The binder covers a mostly helical surface of Methylated-DNA--protein-cysteine methyltransferase, a DNA repair protein from Corynebacterium. Along this surface, a proline-rich loop leads into a helix where leucine and alanine lie among charged side chains. All structures and outcomes described here come from model predictions, and none has been measured.

Target sequence: MLIDSPIGPLSLSASGTGLTGISFGGPDGPPTPLLLDAARQLADYFAGTRRLFDVPLDLPAAGFRAAAQARLAEIPYGRTVTYAELAAMSGNPRAVRAAGSACATNPLPIIRPCHRVLRSDGSLGGYRGGLDAKRWLLDHEKRMSGTGGAPAQSNRS

Starting binder, a 67-residue minibinder: SVEEEIEDLLEPLEKMIKIMRKLLLEYIKIAESKEEALEFARRVFKDLASNVKNILKRIEEIIEEAQ

Here is the predicted structure of the unmutated complex.
């Protein structure tokens, strides 16, 4: 199911039990109740009124890649971590390249917020949707949390 | 300006309403029961009400500051 967004069209896909993918661009398809609820939550996120998602997910659970992808959701809204910090959060602080690969192959960008993962020097690194989208998402969250909210957490914890 | 600040709040609300209208009407077409459709409508309107409340608070702050 294709939806419009400030970062371009997003294609949502689901199984019978949960959301399986978000693509930057891609095919349209028939809506389902699950996809329409996911689209509602994404619309709320882009409006700045939603920080957390509660859509059912149907994703792999085994291995470091799946563990790192699941840990992305623990990065607070408007905050960032480094790839090394994500590796540590995922149970192997030495697996920095694998944490980067987990971000690059994240099936659910935004909902699993790989845009919140930066290089140690604060540079963006990469993003499946392109760096303009990554910057937009970071700026959006900073603006929506910075208007009286807490600033992004330092990666020096 | 005050007018620009208020417009910057109202334009996103207008877009949100259009999106939510589309999602609600599509959900009603495909819902398996009236209870399912009604529950989705409650979620949509709960989200819209929260957005409107936040925007009203921001407008009040802008107007107070402009006096």
């Amino acid at each position: 199911m294709l939806i419009d967004s400030p970062i371009g069209p997003l294609s949502l896909s689901a199984s019978g039990t949960g959301l399986t993918g978000i693509s930057f661009g891609g095919p349209d398809g028939p809506p389902t109740p699950l996809l329409l609820d996911a689209a509602r939550q994404l619309a709320d996120y882009f409006a700045g009124t939603r920080r957390l998602f509660d859509v059912p997910l149907d994703l792999p659970a085994a291995g470091f890649r799946a563990a790192a992808q699941a840990r992305l959701a623990e990065i607070p809204y408007g905050r960032t971590v480094t790839y090394a910090e994500l590796a540590a959060m995922s149970g192997n602080p030495r697996a920095v390249r694998a944490a980067g690969s987990a971000c690059a192959t994240n099936p659910l960008p935004i909902i699993r917020p790989c845009h919140r993962v930066l290089r140690s020097d604060g540079s963006l690194g990469g993003y499946r949707g392109g760096l303009d989208a990554k910057r937009w998402l970071l700026d959006h969250e900073k603006r929506m949390s910075g208007t009286g909210g807490a600033p992004a957490q330092s990666n020096r914890s | 300006s005050v007018e620009e600040e208020i417009e910057d709040l109202l334009e996103p609300l207008e877009k949100m309403i259009k999106i939510m209208r589309k999602l609600l009407l599509e959900y009603i077409k495909i819902a398996e029961s009236k209870e399912e459709a009604l529950e989705f409508a409650r979620r949509v309107f709960k989200d819209l009400a929260s957005n409107v409340k936040n925007i009203l608070k921001r407008i009040e702050e802008i107007i107070e500051e402009a006096q």

At the start, the binder's first helix lays M16, M20, L23, E26, Y27 and I30 along the target between P31 and A47. Its second helix adds F40, R43, D47 and N51. Each mutant alters the binder and is compared with the current lead, initially this starting design.

What does E26->D/N54->F do to the starting design?

Result: Predicted affinity decreases. The shorter D26 keeps target L36 and adds P31, which binder I30 lets go. In the second helix, F54 rests against target T49 and M144, where asparagine only grazed T49. The added contacts do not explain the decline, and neither substitution can be singled out.

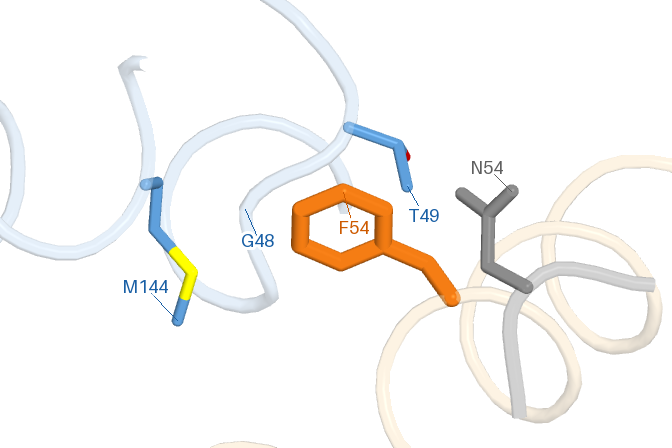
N54->F near target G48, T49 and M144, with the old side chain gray, the new one orange and target residues blue. Throughout, dashed lines are the polar contacts of just the one model drawn; a bond that most other predictions lack is treated as absent in the text.

How does D47->S, in the second helix, fare?

Result: Predicted binding is improved, and this mutant becomes the current lead. Aspartate formed a salt bridge with target R40 but sat close to target D44, another negative charge. Serine hydrogen-bonds to both. A small neutral hydroxyl probably suits this mixed-charge spot because it can engage either partner without repulsion.

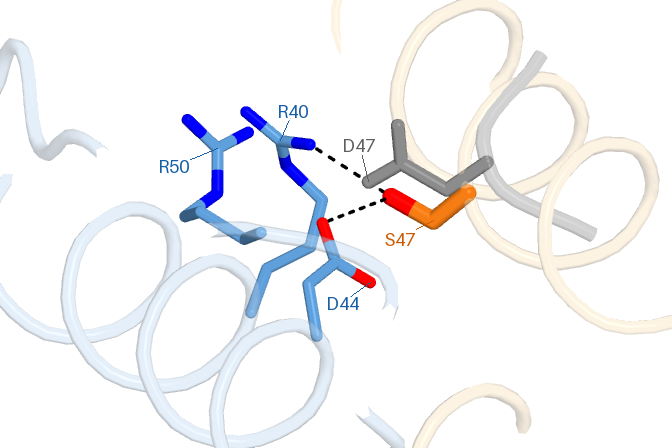
D47->S with target R40, D44 and R50.

What happens with F40->M?

Result: The substitution is predicted to destabilize the complex greatly, and no reliable binding arrangement emerges. The phenylalanine, on the binder's second helix, lay against target L36, D37 and R40. Methionine is also hydrophobic, but its flexible chain may be a poor replacement for a broad, rigid ring.

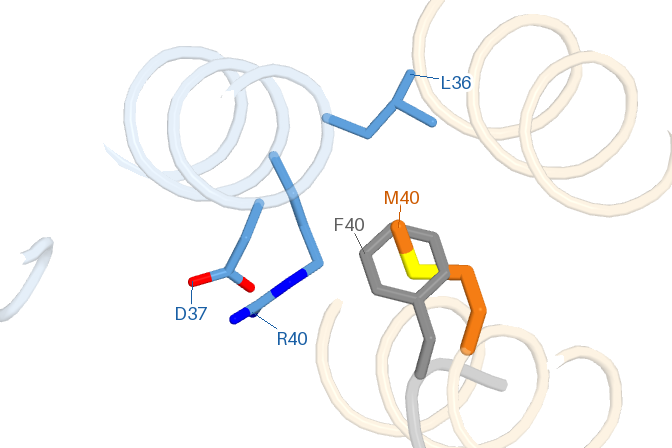
F40->M beside target L36, D37 and R40.

And V44->E, one turn along that helix?

Result: Predicted affinity decreases. Valine hardly reached target R40, whereas glutamate lies against it and forms a salt bridge. However, the binder shifts. It gains contacts with target R143 and P6, while binder M20, E26 and Y27 lose target R40, L36 and P33, respectively. The new charge pair seems to come at the expense of existing packing.

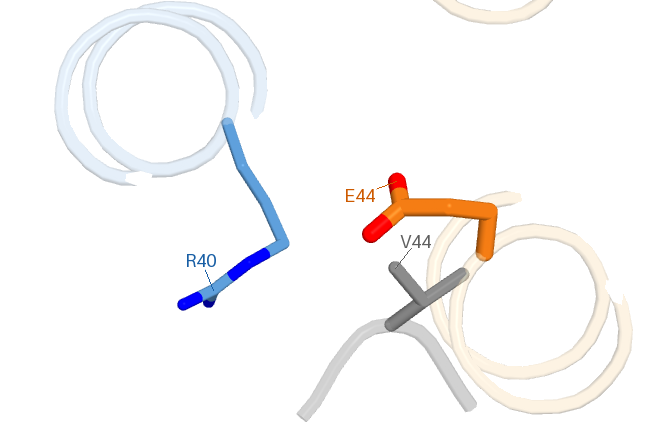
V44->E next to target R40.

How does the first helix respond to L23->M?

Result: Predicted binding is sharply reduced, with no dependable placement of the binder. Leucine sat against target A39 and R40. The longer methionine may be hard to accommodate where the helices meet, though there is no trustworthy structure to confirm this.

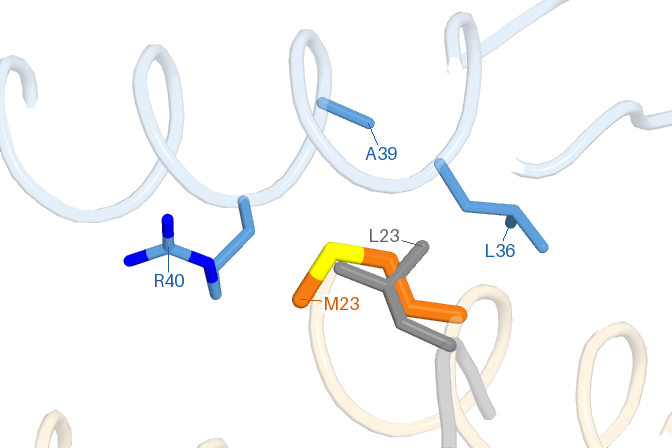
L23->M among target L36, A39 and R40.

What follows from S47->V?

Result: Predicted affinity falls steeply, and the model cannot settle on a complex. Valine has no hydroxyl to continue serine's hydrogen bonds to target R40 and D44. Placing a branched, nonpolar group against these charges is the likely problem.

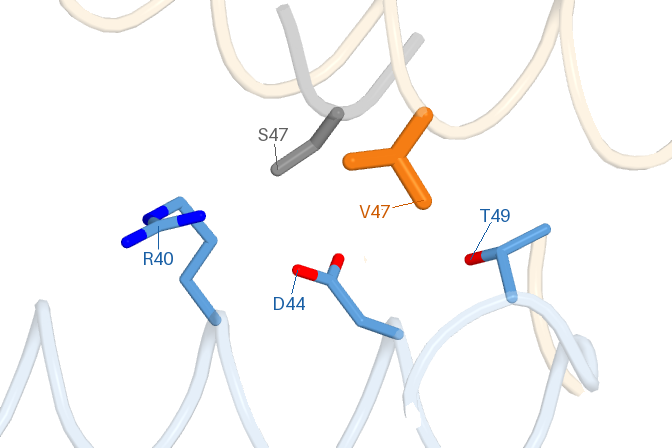
S47->V with target R40, D44 and T49.

What is the effect of M20->S/R43->F?

Result: The pair is predicted to destabilize the complex severely, leaving its geometry uncertain. Binder M20 and R43 both leaned on target R40, and R43 also formed a salt bridge with target D37. Serine offers less packing surface and phenylalanine has no charge, so either could be responsible.

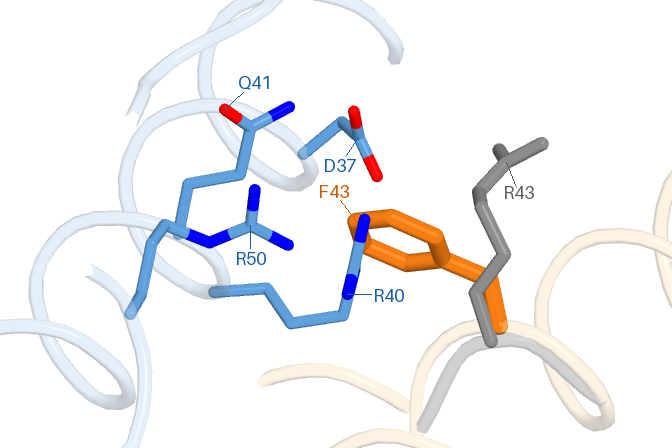
R43->F, laid onto the earlier design's pose, with target D37, R40, Q41 and R50.

What about R43->M alone?

Result: Predicted binding is reduced. Methionine still rests on target R40 and removes the closeness of two positive charges, but it gives up the salt bridge to target D37. In this lead, that attraction appears to outweigh the repulsion.

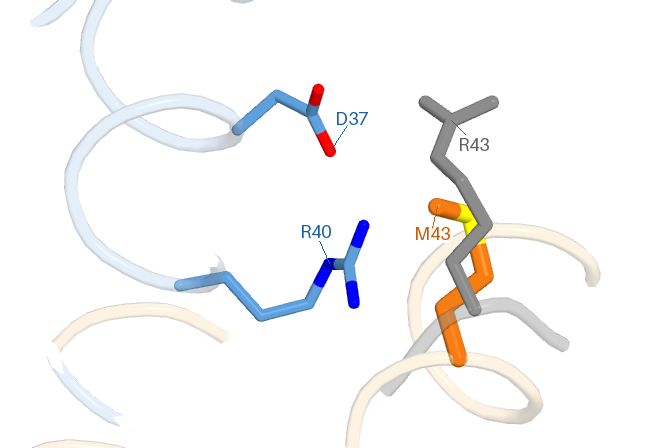
R43->M near target D37 and R40.

Where does L23->A leave the design?

Result: Predicted binding is essentially unchanged, so the current lead stays. Alanine loses leucine's contacts with target A39 and R40 and only brushes L36. Further along the helix, binder P12 meets target P6, and binder K15 forms a salt bridge with target D4. These gains may offset the lost packing.

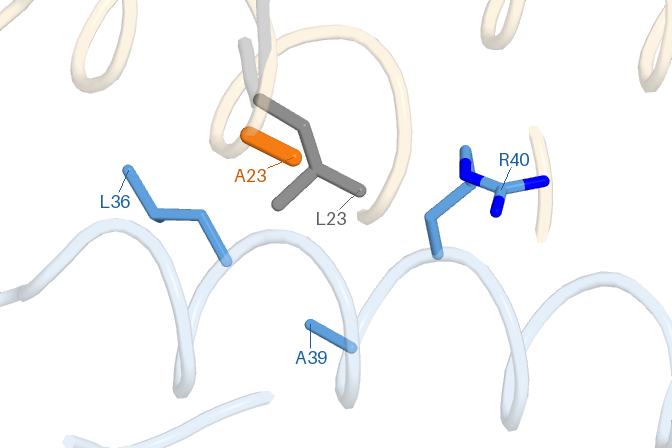
L23->A with target L36, A39 and R40.

How does L23->V/Y27->F compare?

Result: Predicted affinity increases, and both substitutions are carried forward. Valine packs against target L36 instead of A39 and R40, while F27 keeps tyrosine's contacts with target P33 and L36. Binder K15 pairs with target D4, and binder P12 reaches target W136. A compact hydrophobic residue at 23 may let the helix settle differently, but the two contributions cannot be separated here.

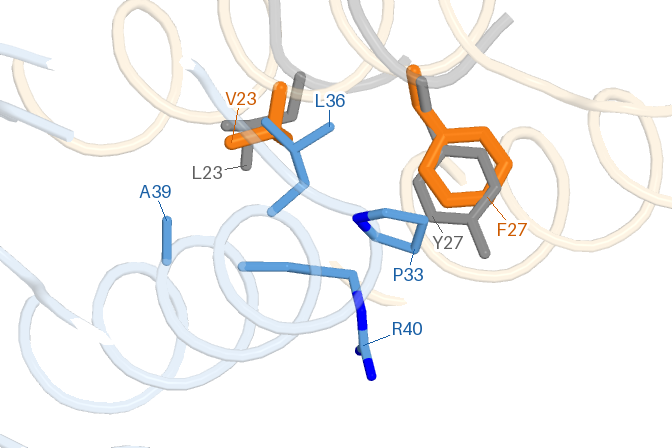
L23->V/Y27->F against target P33, L36, A39 and R40.

What does V23->S do in this setting?

Result: There is a large decrease in predicted affinity. Serine only skims target L36 and A39, and binder P12 loses target W136. Since the small alanine was tolerated in the previous lead, size alone is an unlikely explanation. A hydroxyl probably fits this nonpolar patch poorly.

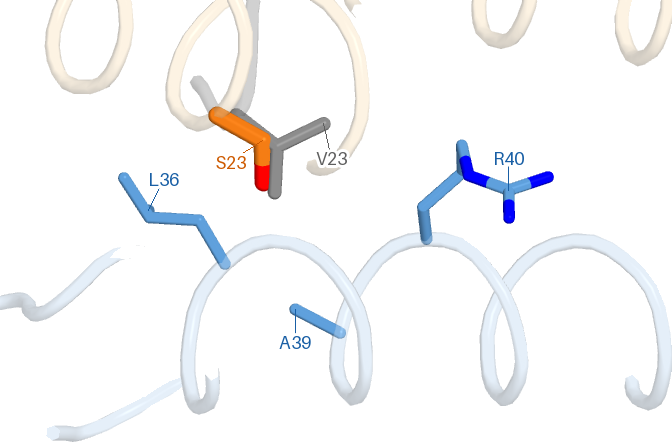
V23->S beside target L36, A39 and R40.

What comes of P12->Q, early in the first helix?

Result: This substitution is predicted to stabilize the complex and joins the current lead. Glutamine keeps proline's contact with target W136 and adds hydrogen bonds to target R143 and the backbone of F46. Binder K15 and N54 also gain hydrogen bonds, to the backbones of target S5 and A47. Glutamine's amide can both donate and accept such bonds, which plausibly explains the gain, and removing proline may also steady the helix.

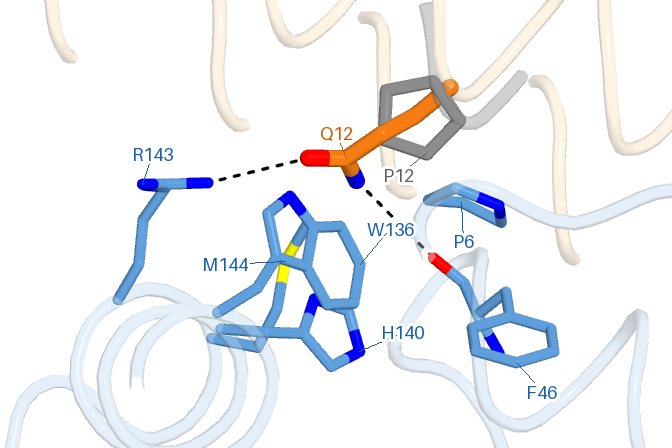
P12->Q among target P6, F46, W136, H140, R143 and M144.

How does R43->I/S47->A turn out?

Result: Predicted binding is greatly reduced, and no convincing complex forms in the model. Both original residues touched target R40, and serine hydrogen-bonded to target R40 and D44. Two nonpolar replacements probably serve this charged patch badly, although their separate effects are unknown.

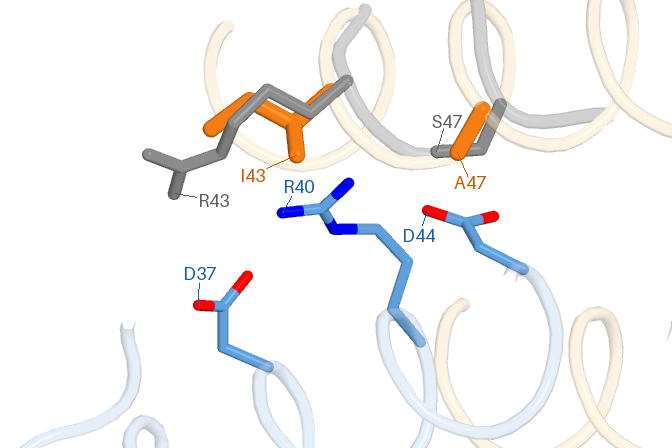
R43->I/S47->A, laid onto the earlier design's pose, with target D37, R40 and D44.

What does E5->M/L9->Y change near the binder's N-terminus?

Result: Predicted affinity stays about level, and neither substitution is kept. The original residues had only glancing contact with target R143 and, for L9, M144. Their replacements lie against A150 and P151 in the target's tail, but binder K15 loses its salt bridge to target D4. Contacts with a possibly flexible tail may be worth little.

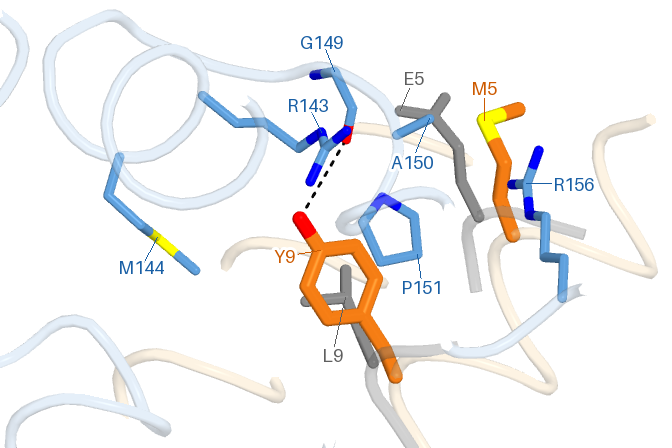
E5->M/L9->Y with target R143, M144, G149, A150, P151 and R156.

And L9->F/R43->E?

Result: Predicted affinity drops markedly. F9 now packs against target M144, as does binder R58, but E43 nearly loses touch with target R40, on which arginine rested. Glutamate might be expected to attract R40, yet no salt bridge forms, and the acidic target D37 is nearby. The charge reversal is a plausible cause, though F9 is not ruled out.

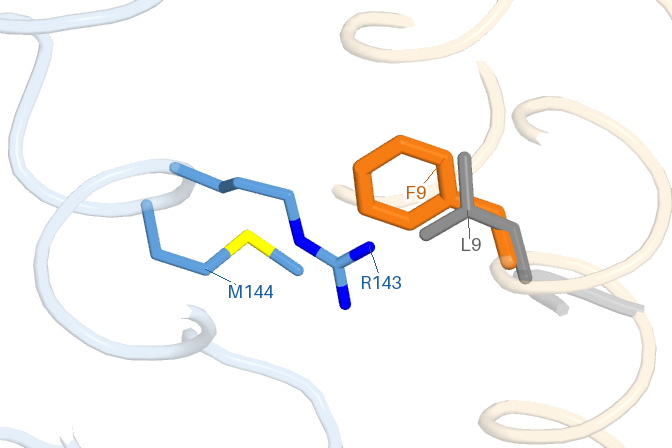
L9->F near target R143 and M144.

What is the outcome of F27->Y/V44->F?

Result: Predicted binding is much the same, and the current lead stands. Y27 keeps target L36 but loses P33, while F44 finds no lasting target partner, where valine just grazed R40. Other contacts are traded: binder Q12 gains a hydrogen bond to target H140, for example, and binder M20 leaves target R40. Gains and losses may cancel.

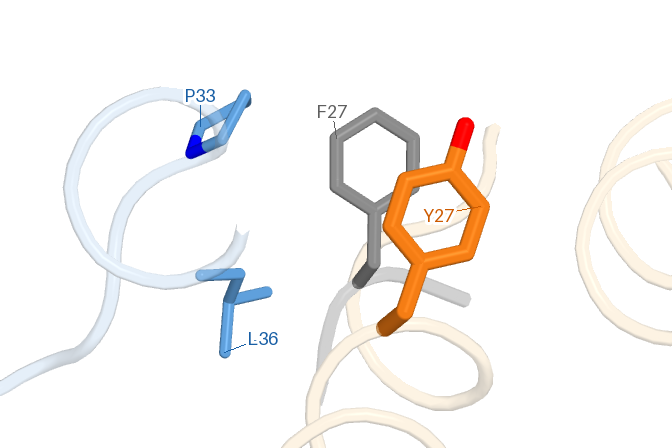
F27->Y beside target P33 and L36.

What happens with E5->K?

Result: Predicted affinity is effectively unchanged, and the substitution is not retained. Glutamate scarcely reached target R143, and lysine makes no persistent contact with the target. This position seems too peripheral for its charge to matter much.

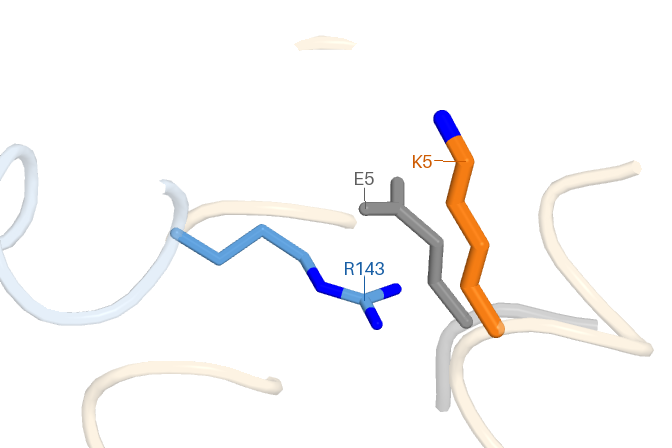
E5->K near target R143.

The best design overall carries P12->Q/L23->V/Y27->F/D47->S. Its predicted binding is greatly improved over the start, and its interface is modelled with confidence.

Final binder: SVEEEIEDLLEQLEKMIKIMRKVLLEFIKIAESKEEALEFARRVFKSLASNVKNILKRIEEIIEEAQ

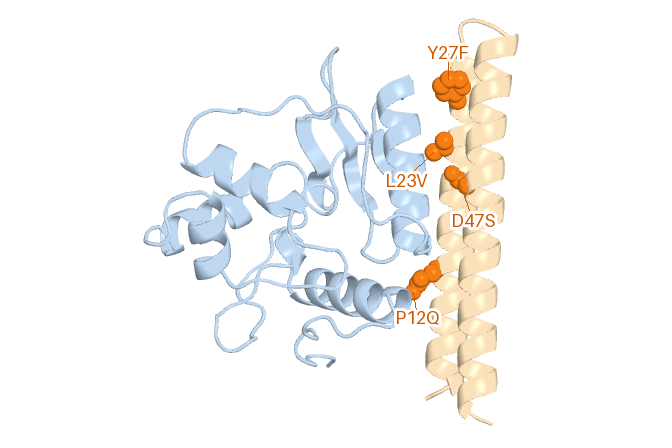
The whole final complex, with the target pale blue, the binder pale orange and side chains that differ from the start as orange spheres.

For this target, the predictions favor a hydrophobic strip with well-matched polar groups around it. Binder V23, F27, I30 and F40 gather around target L36, while M16, I19 and M20 cover target A43. Position 23 does best compact and nonpolar, and position 40 prefers its aromatic ring to methionine. Both aromatic residues tried at 27 are workable.

Facing target R40 and D44, the predictions favor a small, neutral hydrogen-bonding residue such as serine at binder position 47. Arginine remains the choice at binder position 43: every mutant replacing it fares worse, even after the lead no longer shows its salt bridge to target D37. Glutamine at 12 links target F46, W136 and R143, and binder K15 and K22 form salt bridges with target D4 and D28.

The predictions argue against methionine or serine at binder position 23, nonpolar residues at 47 and glutamate at 44. Larger side chains at 5 and 9 bring no evident benefit, so new contacts at the edge look less valuable than preserving the fit around target L36 and R40.